# Mutating a minibinder against bacterial HitA

The starting design was a minibinder of 74 residues with three helices, and the model could not place it with confidence on its target, the bacterial protein HitA. None of these binders was made or tested, so all structures and outcomes were computed rather than measured.

Target sequence: MDNCIFCKIAAKEIPAQTVYEDGEMVCFKDINPAAPLHLLLIPKVHFDSLAHAAPEHQPLLGKMMLKVPEIAKASGLTDGFKTLINTGKGGGQEVFHLHIHIMGTPV

Starting binder: EELTYAERMFEFAEDQAEEIRRRVAERDGLEGFSPRKRELFERIMRLLEEYRETGDPDEETAEEVISLLISFFS

Computed backbone of the complex, before any changes:
Amino acid sequence: MDNCIFCKIAAKEIPAQTVYEDGEMVCFKDINPAAPLHLLLIPKVHFDSLAHAAPEHQPLLGKMMLKVPEIAKASGLTDGFKTLINTGKGGGQEVFHLHIHIMGTPV
Amino acid sequence: EELTYAERMFEFAEDQAEEIRRRVAERDGLEGFSPRKRELFERIMRLLEEYRETGDPDEETAEEVISLLISFFS
């Protein structure tokens, strides 16, 4: 937790280009993106991955999933977007703080 | 002895780079990473080495390293 880059972004200890924030989650831009627009949506509470989600995370995950299309549309992804969650080392996860990639070409 | 903002960012970046180096060793090198992530890793290491050589980080360079780390981990 103290050395988690996404925890530090959520706590405002590290700067990021925030596009959405509320009391439970933050979404920011990847400024060296893998797509024309590449956003990362994270919960403020730390848990390592989708595989580590517990019943107590159910309301938060539901809120995050519903927020994805709102953020995407507000960011110009009105003709569709990719939503990706890498889970575990074998799924390509590099930072063990849950994050949702939102990617596409703004119109 | 308070660290400046730039010094704090570089210290954090060094800790993250050490974690990346451990992962590279676990994978027998950079072959397990995409070309994009390999390029990001090399840019990160170069900037950290420049800091170590000068000992005088600025905020712009510190923020560049942080943005590269975010991209590497995304």

Each step mutated the incumbent, meaning the best design so far, and was judged against it. Mutations were carried forward only when they produced a new incumbent.

## Step 1: Q16R+F73I

Q16R+F73I made the design less likely to bind, by the model. Binder helix 1 gained a positive charge and helix 3 lost an aromatic ring. Neither design had a reliable placement, so contacts could not explain the decline.

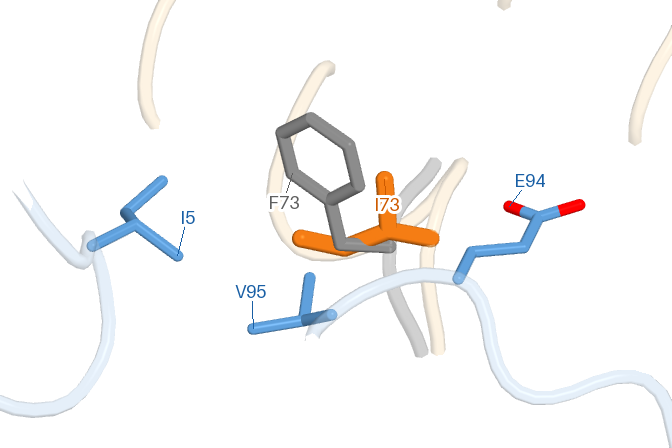
F73I is shown with the old side chain in gray, the new one in orange, and target Ile5, Glu94 and Val95 in blue. Only one of the repeated predictions is pictured each time, with dashes for its possible hydrogen bonds; the description keeps to bonds found in a majority of the models.

## Step 2: F12I+R23N

With F12I+R23N, predicted binding was essentially unchanged. Both mutations shortened side chains on binder helix 1, but the binder's position on HitA remained uncertain, and the starting design stayed the incumbent.

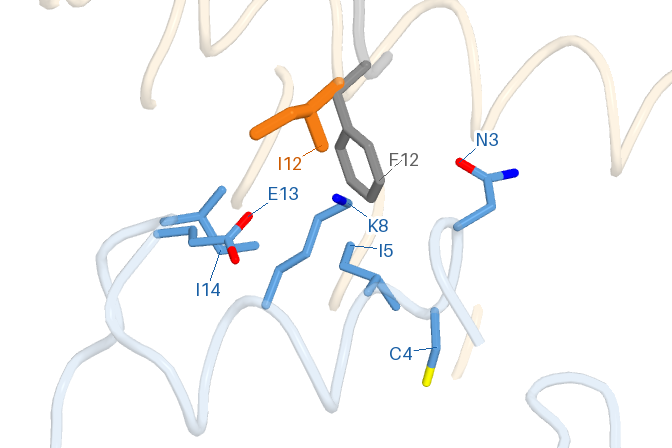
F12I is shown near target Asn3, Ile5, Lys8 and Ile14.

## Step 3: S67W+S74Y

S67W+S74Y was predicted to be harmful. Large aromatic residues replaced serines in helix 3 and at the binder's C terminus. The added bulk produced no trustworthy arrangement to interpret, and the pair was dropped.

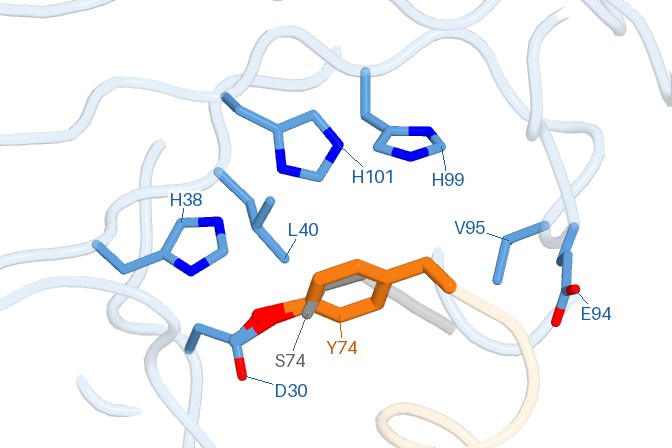
S74Y is shown with target His38, Leu40, His99 and His101.

## Step 4: F73L+S74A

F73L+S74A improved predicted binding and gave a new incumbent. The binder now took up a definite position. Its Leu73, on helix 3, rested against target Ile5, Glu94 and Val95. Its terminal Ala74 touched target Leu40 and made a hydrogen bond through its backbone to target His101.

Leucine may have fitted this largely nonpolar patch better than a rigid ring, and alanine is easier to bury than serine. Because they arrived together, neither could take the credit alone.

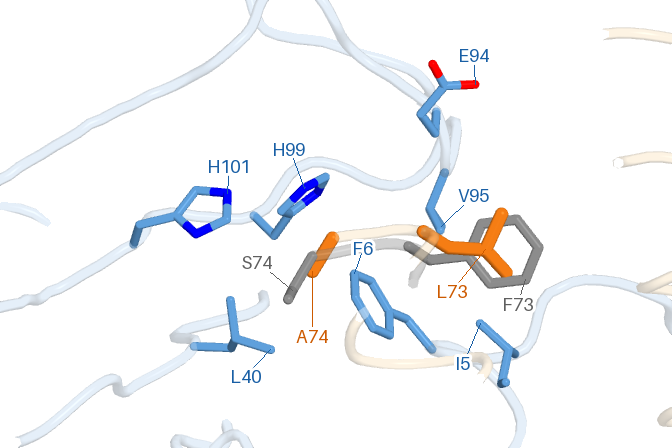
F73L and S74A appear among target Ile5, Leu40, Glu94, Val95 and His101.

## Step 5: R23I

R23I was predicted to be helpful and was kept. On binder helix 1, Arg23 had formed a salt bridge with target Glu94 and a hydrogen bond to its backbone. Ile23 packed against that residue instead, while binder Leu73 lost contact with it and binder Glu26 gained a salt bridge to target Lys89.

Exposed salt bridges compete with water, and fixing a long arginine in place costs flexibility. A compact side chain may have let this end of the helix settle more favorably.

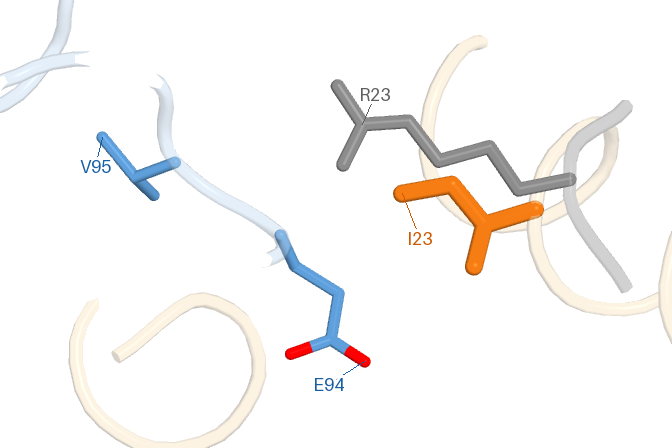
R23I is shown beside target Glu94 and Val95.

## Step 6: R36F+I66F

R36F+I66F sharply reduced predicted binding. Arg36, on binder helix 2, had made a salt bridge with target Asp30 and a hydrogen bond to the backbone of target Asn32. Phe36 lay against target Asn32, Pro33 and Ala34 but could supply neither bond. On helix 3, Phe66 met target Ile14 as Ile66 had.

Binder Ser67 and Ile70 picked up contacts, while binder Leu73 lost a backbone hydrogen bond with target Val95. Removing arginine's polar bonds was a plausible cause, though crowding by Phe66 could not be excluded.

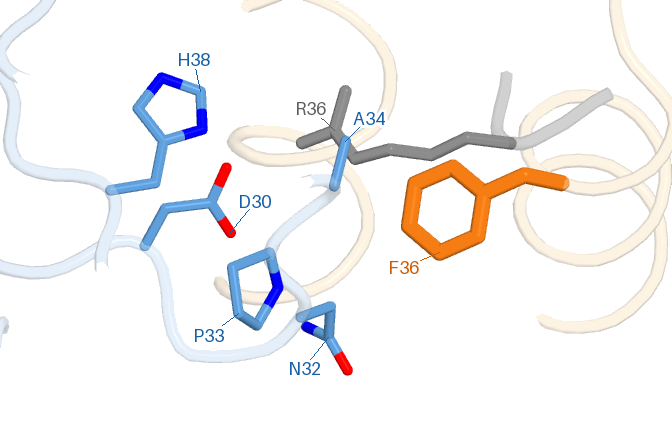
R36F is shown with target Asp30, Asn32, Pro33 and Ala34.

## Step 7: I20M+D28G

By the model, I20M+D28G made the design more likely to bind, and both mutations joined the incumbent. Neither binder position, 20 in helix 1 or 28 in the following loop, touched HitA consistently before or after. The backbone hydrogen bond between binder Leu73 and target Val95 disappeared. Contacts therefore did not explain the gain, although glycine might have eased the turn or methionine altered internal packing.

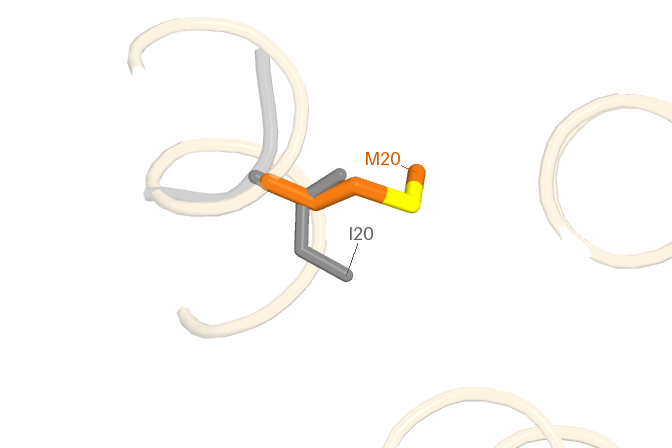
I20M is shown with no target residue near enough to draw.

## Step 8: F12M+E63K

Predicted binding was reduced by F12M+E63K. Phe12, on binder helix 1, had spread across target Asn3, Ile5, Lys8 and Ile14, of which Met12 reached only Lys8 and Ile14. On helix 3, Glu63 had leaned on target Pro15, whereas Lys63 found no lasting partner. Binder Arg36 also lost its packing against target Pro33. Any of these losses could have outweighed the contacts gained by binder Gln16 and Leu73.

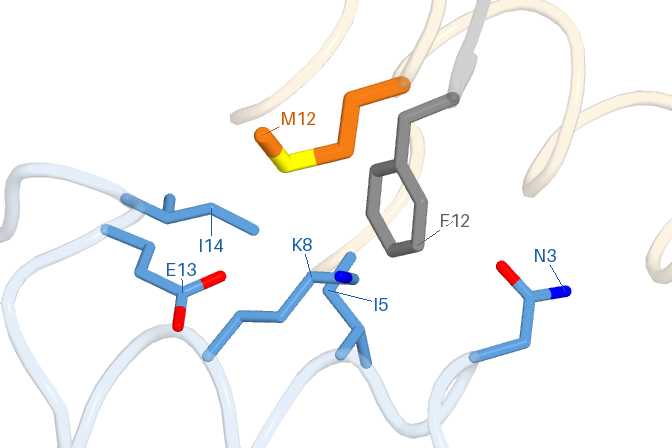
F12M appears with target Asn3, Ile5, Lys8 and Ile14.

## Step 9: M9L+L73F

M9L+L73F was predicted to be very harmful. Leu9, on binder helix 1, kept methionine's contact with target Ile14. The restored binder Phe73 touched target Ile5 as well as Val95, which had been leucine's partner in this incumbent.

The contacts alone did not explain so large a drop. Together with step 4, it suggested that a ring fitted poorly at binder position 73, though neither step isolated that change.

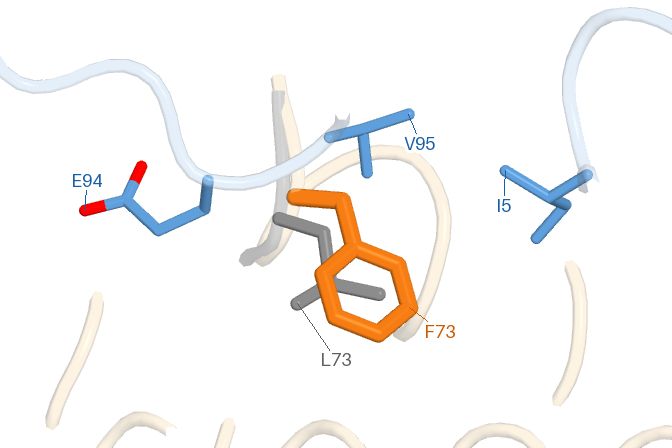
L73F is shown against target Ile5, Glu94 and Val95.

## Step 10: F12Q+I70L

F12Q+I70L left the design far less likely to bind, by the model. Binder Gln12 hydrogen bonded to target Lys8 and still touched target Ile14, but gave up the ring's contacts with target Asn3 and Ile5. On helix 3, Ile70 had met target Ile5 and Ile9, and Leu70 also reached target Phe6 and Phe28. Binder Asp15 and Gln16 gained hydrogen bonds to target Asn3.

Extra contacts were thus no guarantee of a better design. Glutamine may have covered the nonpolar surface poorly, or leucine's different branching may have disturbed the fit.

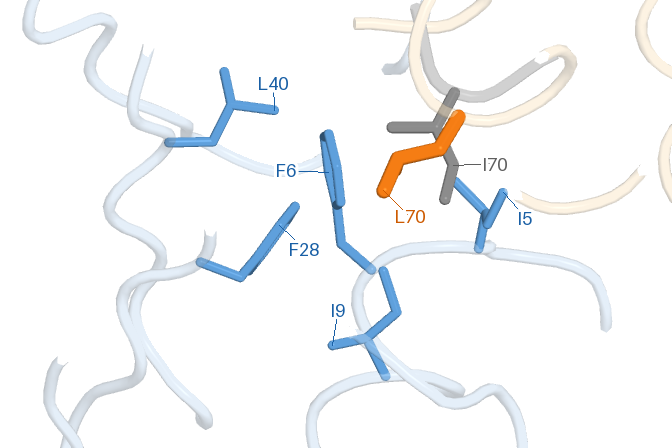
I70L is shown among target Ile5, Phe6, Ile9 and Phe28.

## Step 11: M9V

M9V on its own reduced predicted binding. Binder Met9 had reached target Ile14, but Val9 made no persistent contact. Valine was probably too short to span the gap, and its branching near the backbone also suits helices less well.

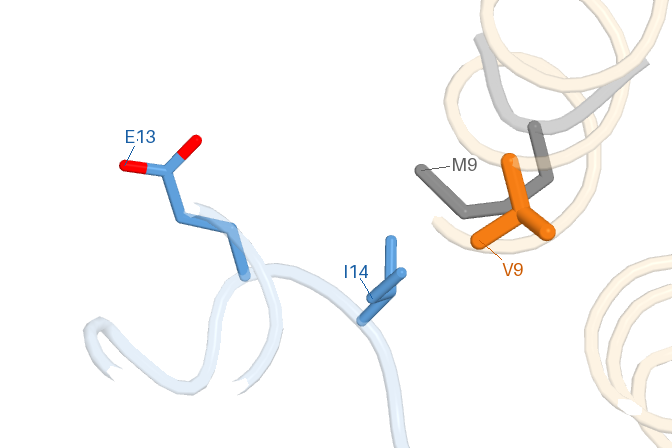
M9V is shown near target Glu13 and Ile14.

## Step 12: M9A+D15S

The model predicted M9A+D15S to be harmful. Binder Ala9 also fell short of target Ile14. Further along helix 1, Ser15 formed a hydrogen bond to target Asn3, which Asp15 had only grazed. Since alanine favors helices, lost reach was the simpler explanation for both this step and M9V, although D15S might have contributed.

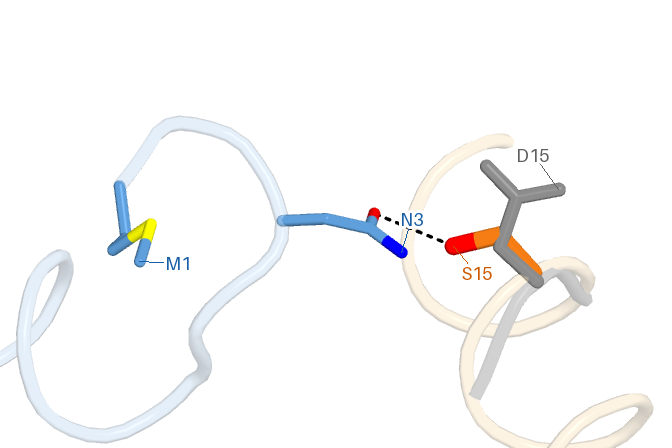
D15S appears beside target Met1 and Asn3.

## Step 13: F10M+R27K

Predicted binding improved with F10M+R27K, and this design became the incumbent. Both sites lay on binder helix 1. Neither Phe10 nor Met10 engaged HitA steadily, and Lys27 preserved the salt bridge that Arg27 had made with target Glu94. These contacts did not reveal why the pair helped or which mutation mattered.

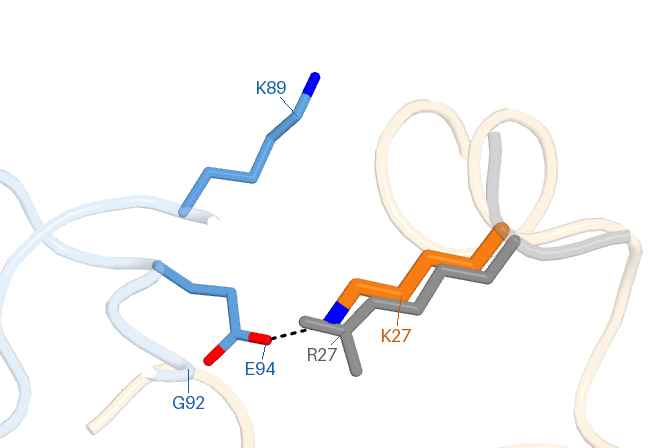
R27K is shown with target Lys89, Gly92 and Glu94.

## Step 14: F12I+Q16S

After F12I+Q16S, the design was less likely to bind, by the model. Binder Ile12 retained target Lys8 and Ile14 but lost Asn3 and Ile5. Binder Gln16 had hydrogen bonded to the backbone of target Asn3, while the shorter Ser16 merely brushed target Ile5. Binder Met9 also slipped off target Ile14.

The smaller side chains probably loosened this face of helix 1. F12I had been part of a neutral pair in step 2, but there had been no settled interface to disrupt then.

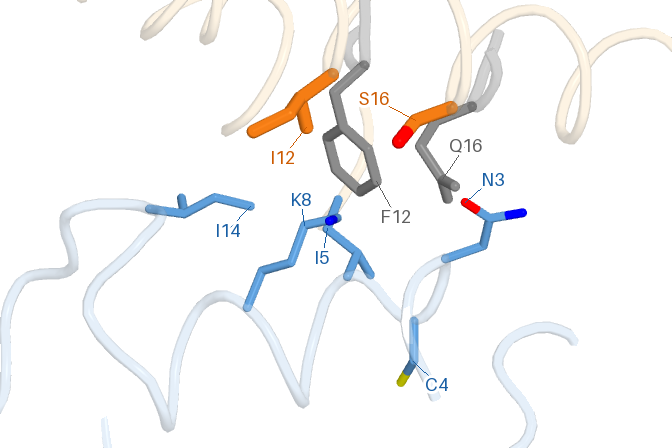
F12I and Q16S appear with target Asn3, Ile5, Lys8 and Ile14.

## Step 15: E50H+E63A

E50H+E63A was predicted to be harmful. Position 50, on binder helix 2, had no regular target partner in either form. Binder Ala63 lost glutamate's packing against target Pro15, and binder Met9 lost target Ile14. Those losses may have outweighed a new hydrogen bond from binder Tyr5 to the backbone of target Glu13.

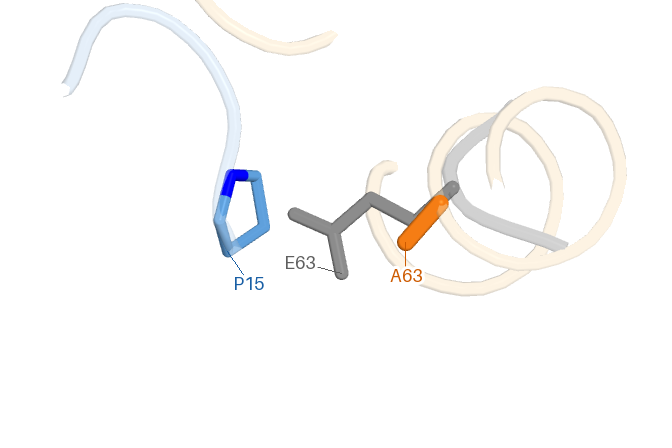
E63A is shown next to target Pro15.

## Step 16: E26Q+I70W

E26Q+I70W greatly reduced predicted binding, and the model could no longer place the binder reliably. In the incumbent, Glu26 had paired with target Lys89, and Ile70 had nestled against target Ile5 and Ile9. Tryptophan was plausibly too large for that space, but glutamine also removed the charge needed for the salt bridge, so the blame could not be divided.

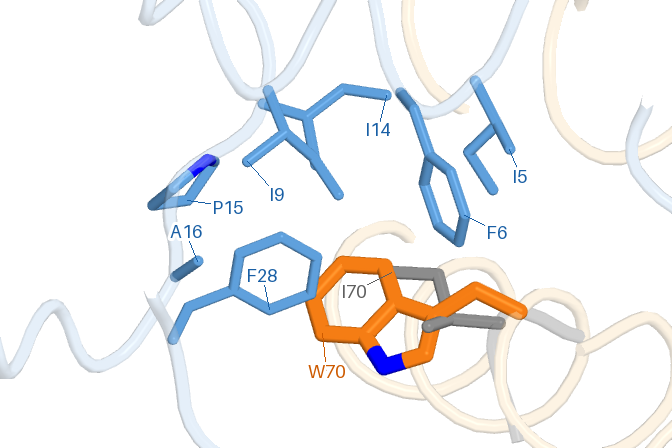
I70W is shown among target Ile5, Phe6, Ile9, Ile14 and Phe28.

## Step 17: D15E+E42R

D15E+E42R was predicted to be harmless but brought no clear gain, so the incumbent stayed. Binder Asp15 had a hydrogen bond to target Asn3 in this incumbent, whereas Glu15 only skimmed that residue. Position 42, on binder helix 2, made no sustained target contact with either charge. The bond from Asp15 therefore seemed to contribute little.

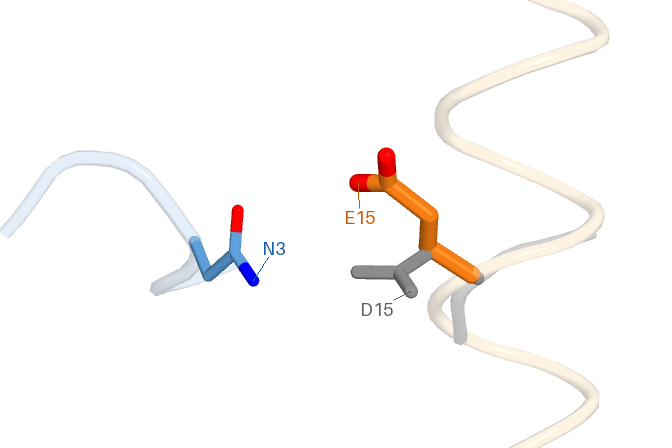
D15E is shown beside target Asn3.

## Step 18: E63A

E63A alone made the design less likely to bind, by the model. As in step 15, contact with target Pro15 vanished and binder Tyr5 bonded to the backbone of target Glu13. This showed that E63A could cause a decline without E50H. Glutamate's methylene groups may have supplied useful packing against the proline ring, a contact that neither alanine nor lysine maintained.

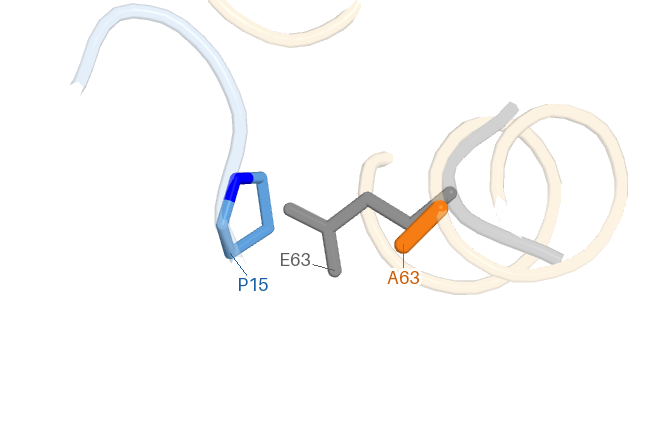
E63A appears with target Pro15.

## The final design

The best design overall came from step 13 and carried F10M+I20M+R23I+R27K+D28G+F73L+S74A. By the model, it was far more likely to bind than the starting design, and its interface was predicted with confidence.

Final binder: EELTYAERMMEFAEDQAEEMRRIVAEKGGLEGFSPRKRELFERIMRLLEEYRETGDPDEETAEEVISLLISFLA

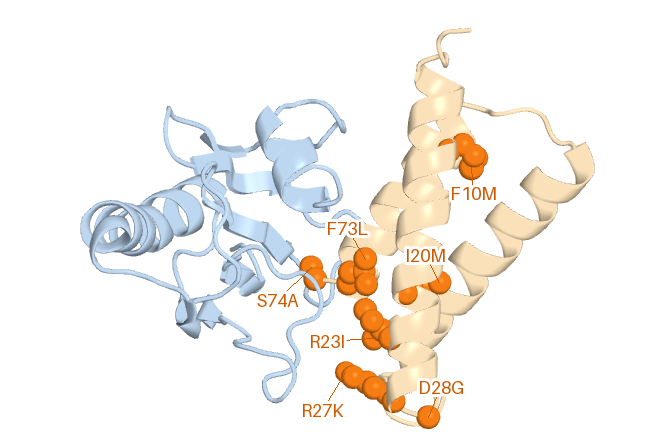
The final complex is shown with HitA in pale blue, the binder in pale orange, and side chains that differ from the start as orange spheres.

## What HitA wanted from a binder

The predictions favored closely fitted nonpolar side chains over target Ile5, Ile9 and Ile14. The binder supplied a long methionine at position 9, a broad phenylalanine at 12, and isoleucines at 66 and 70. At its C terminus, the favored pair was Leu73 and Ala74, set against target Val95 and Leu40, with a backbone hydrogen bond to target His101.

Polar contacts surrounded this packing. Binder Arg36 paired with target Asp30, binder Ser67 and Ser71 hydrogen bonded to target Asn32, and binder Gln16 reached the backbone of target Asn3. Near target Glu94, the predictions preferred isoleucine to arginine at binder position 23, with binder Lys27 providing the opposite charge and binder Glu26 pairing with target Lys89. Glutamate was favored at binder position 63, beside target Pro15.

The predictions argued against shortening binder Met9 or Glu63, replacing the ring of Phe12, or putting aromatic bulk at binder positions 36, 66, 70 and 73. Only R23I, M9V and E63A were tried alone, so the other preferences were inferred from paired mutations or modelled contacts and remained less certain.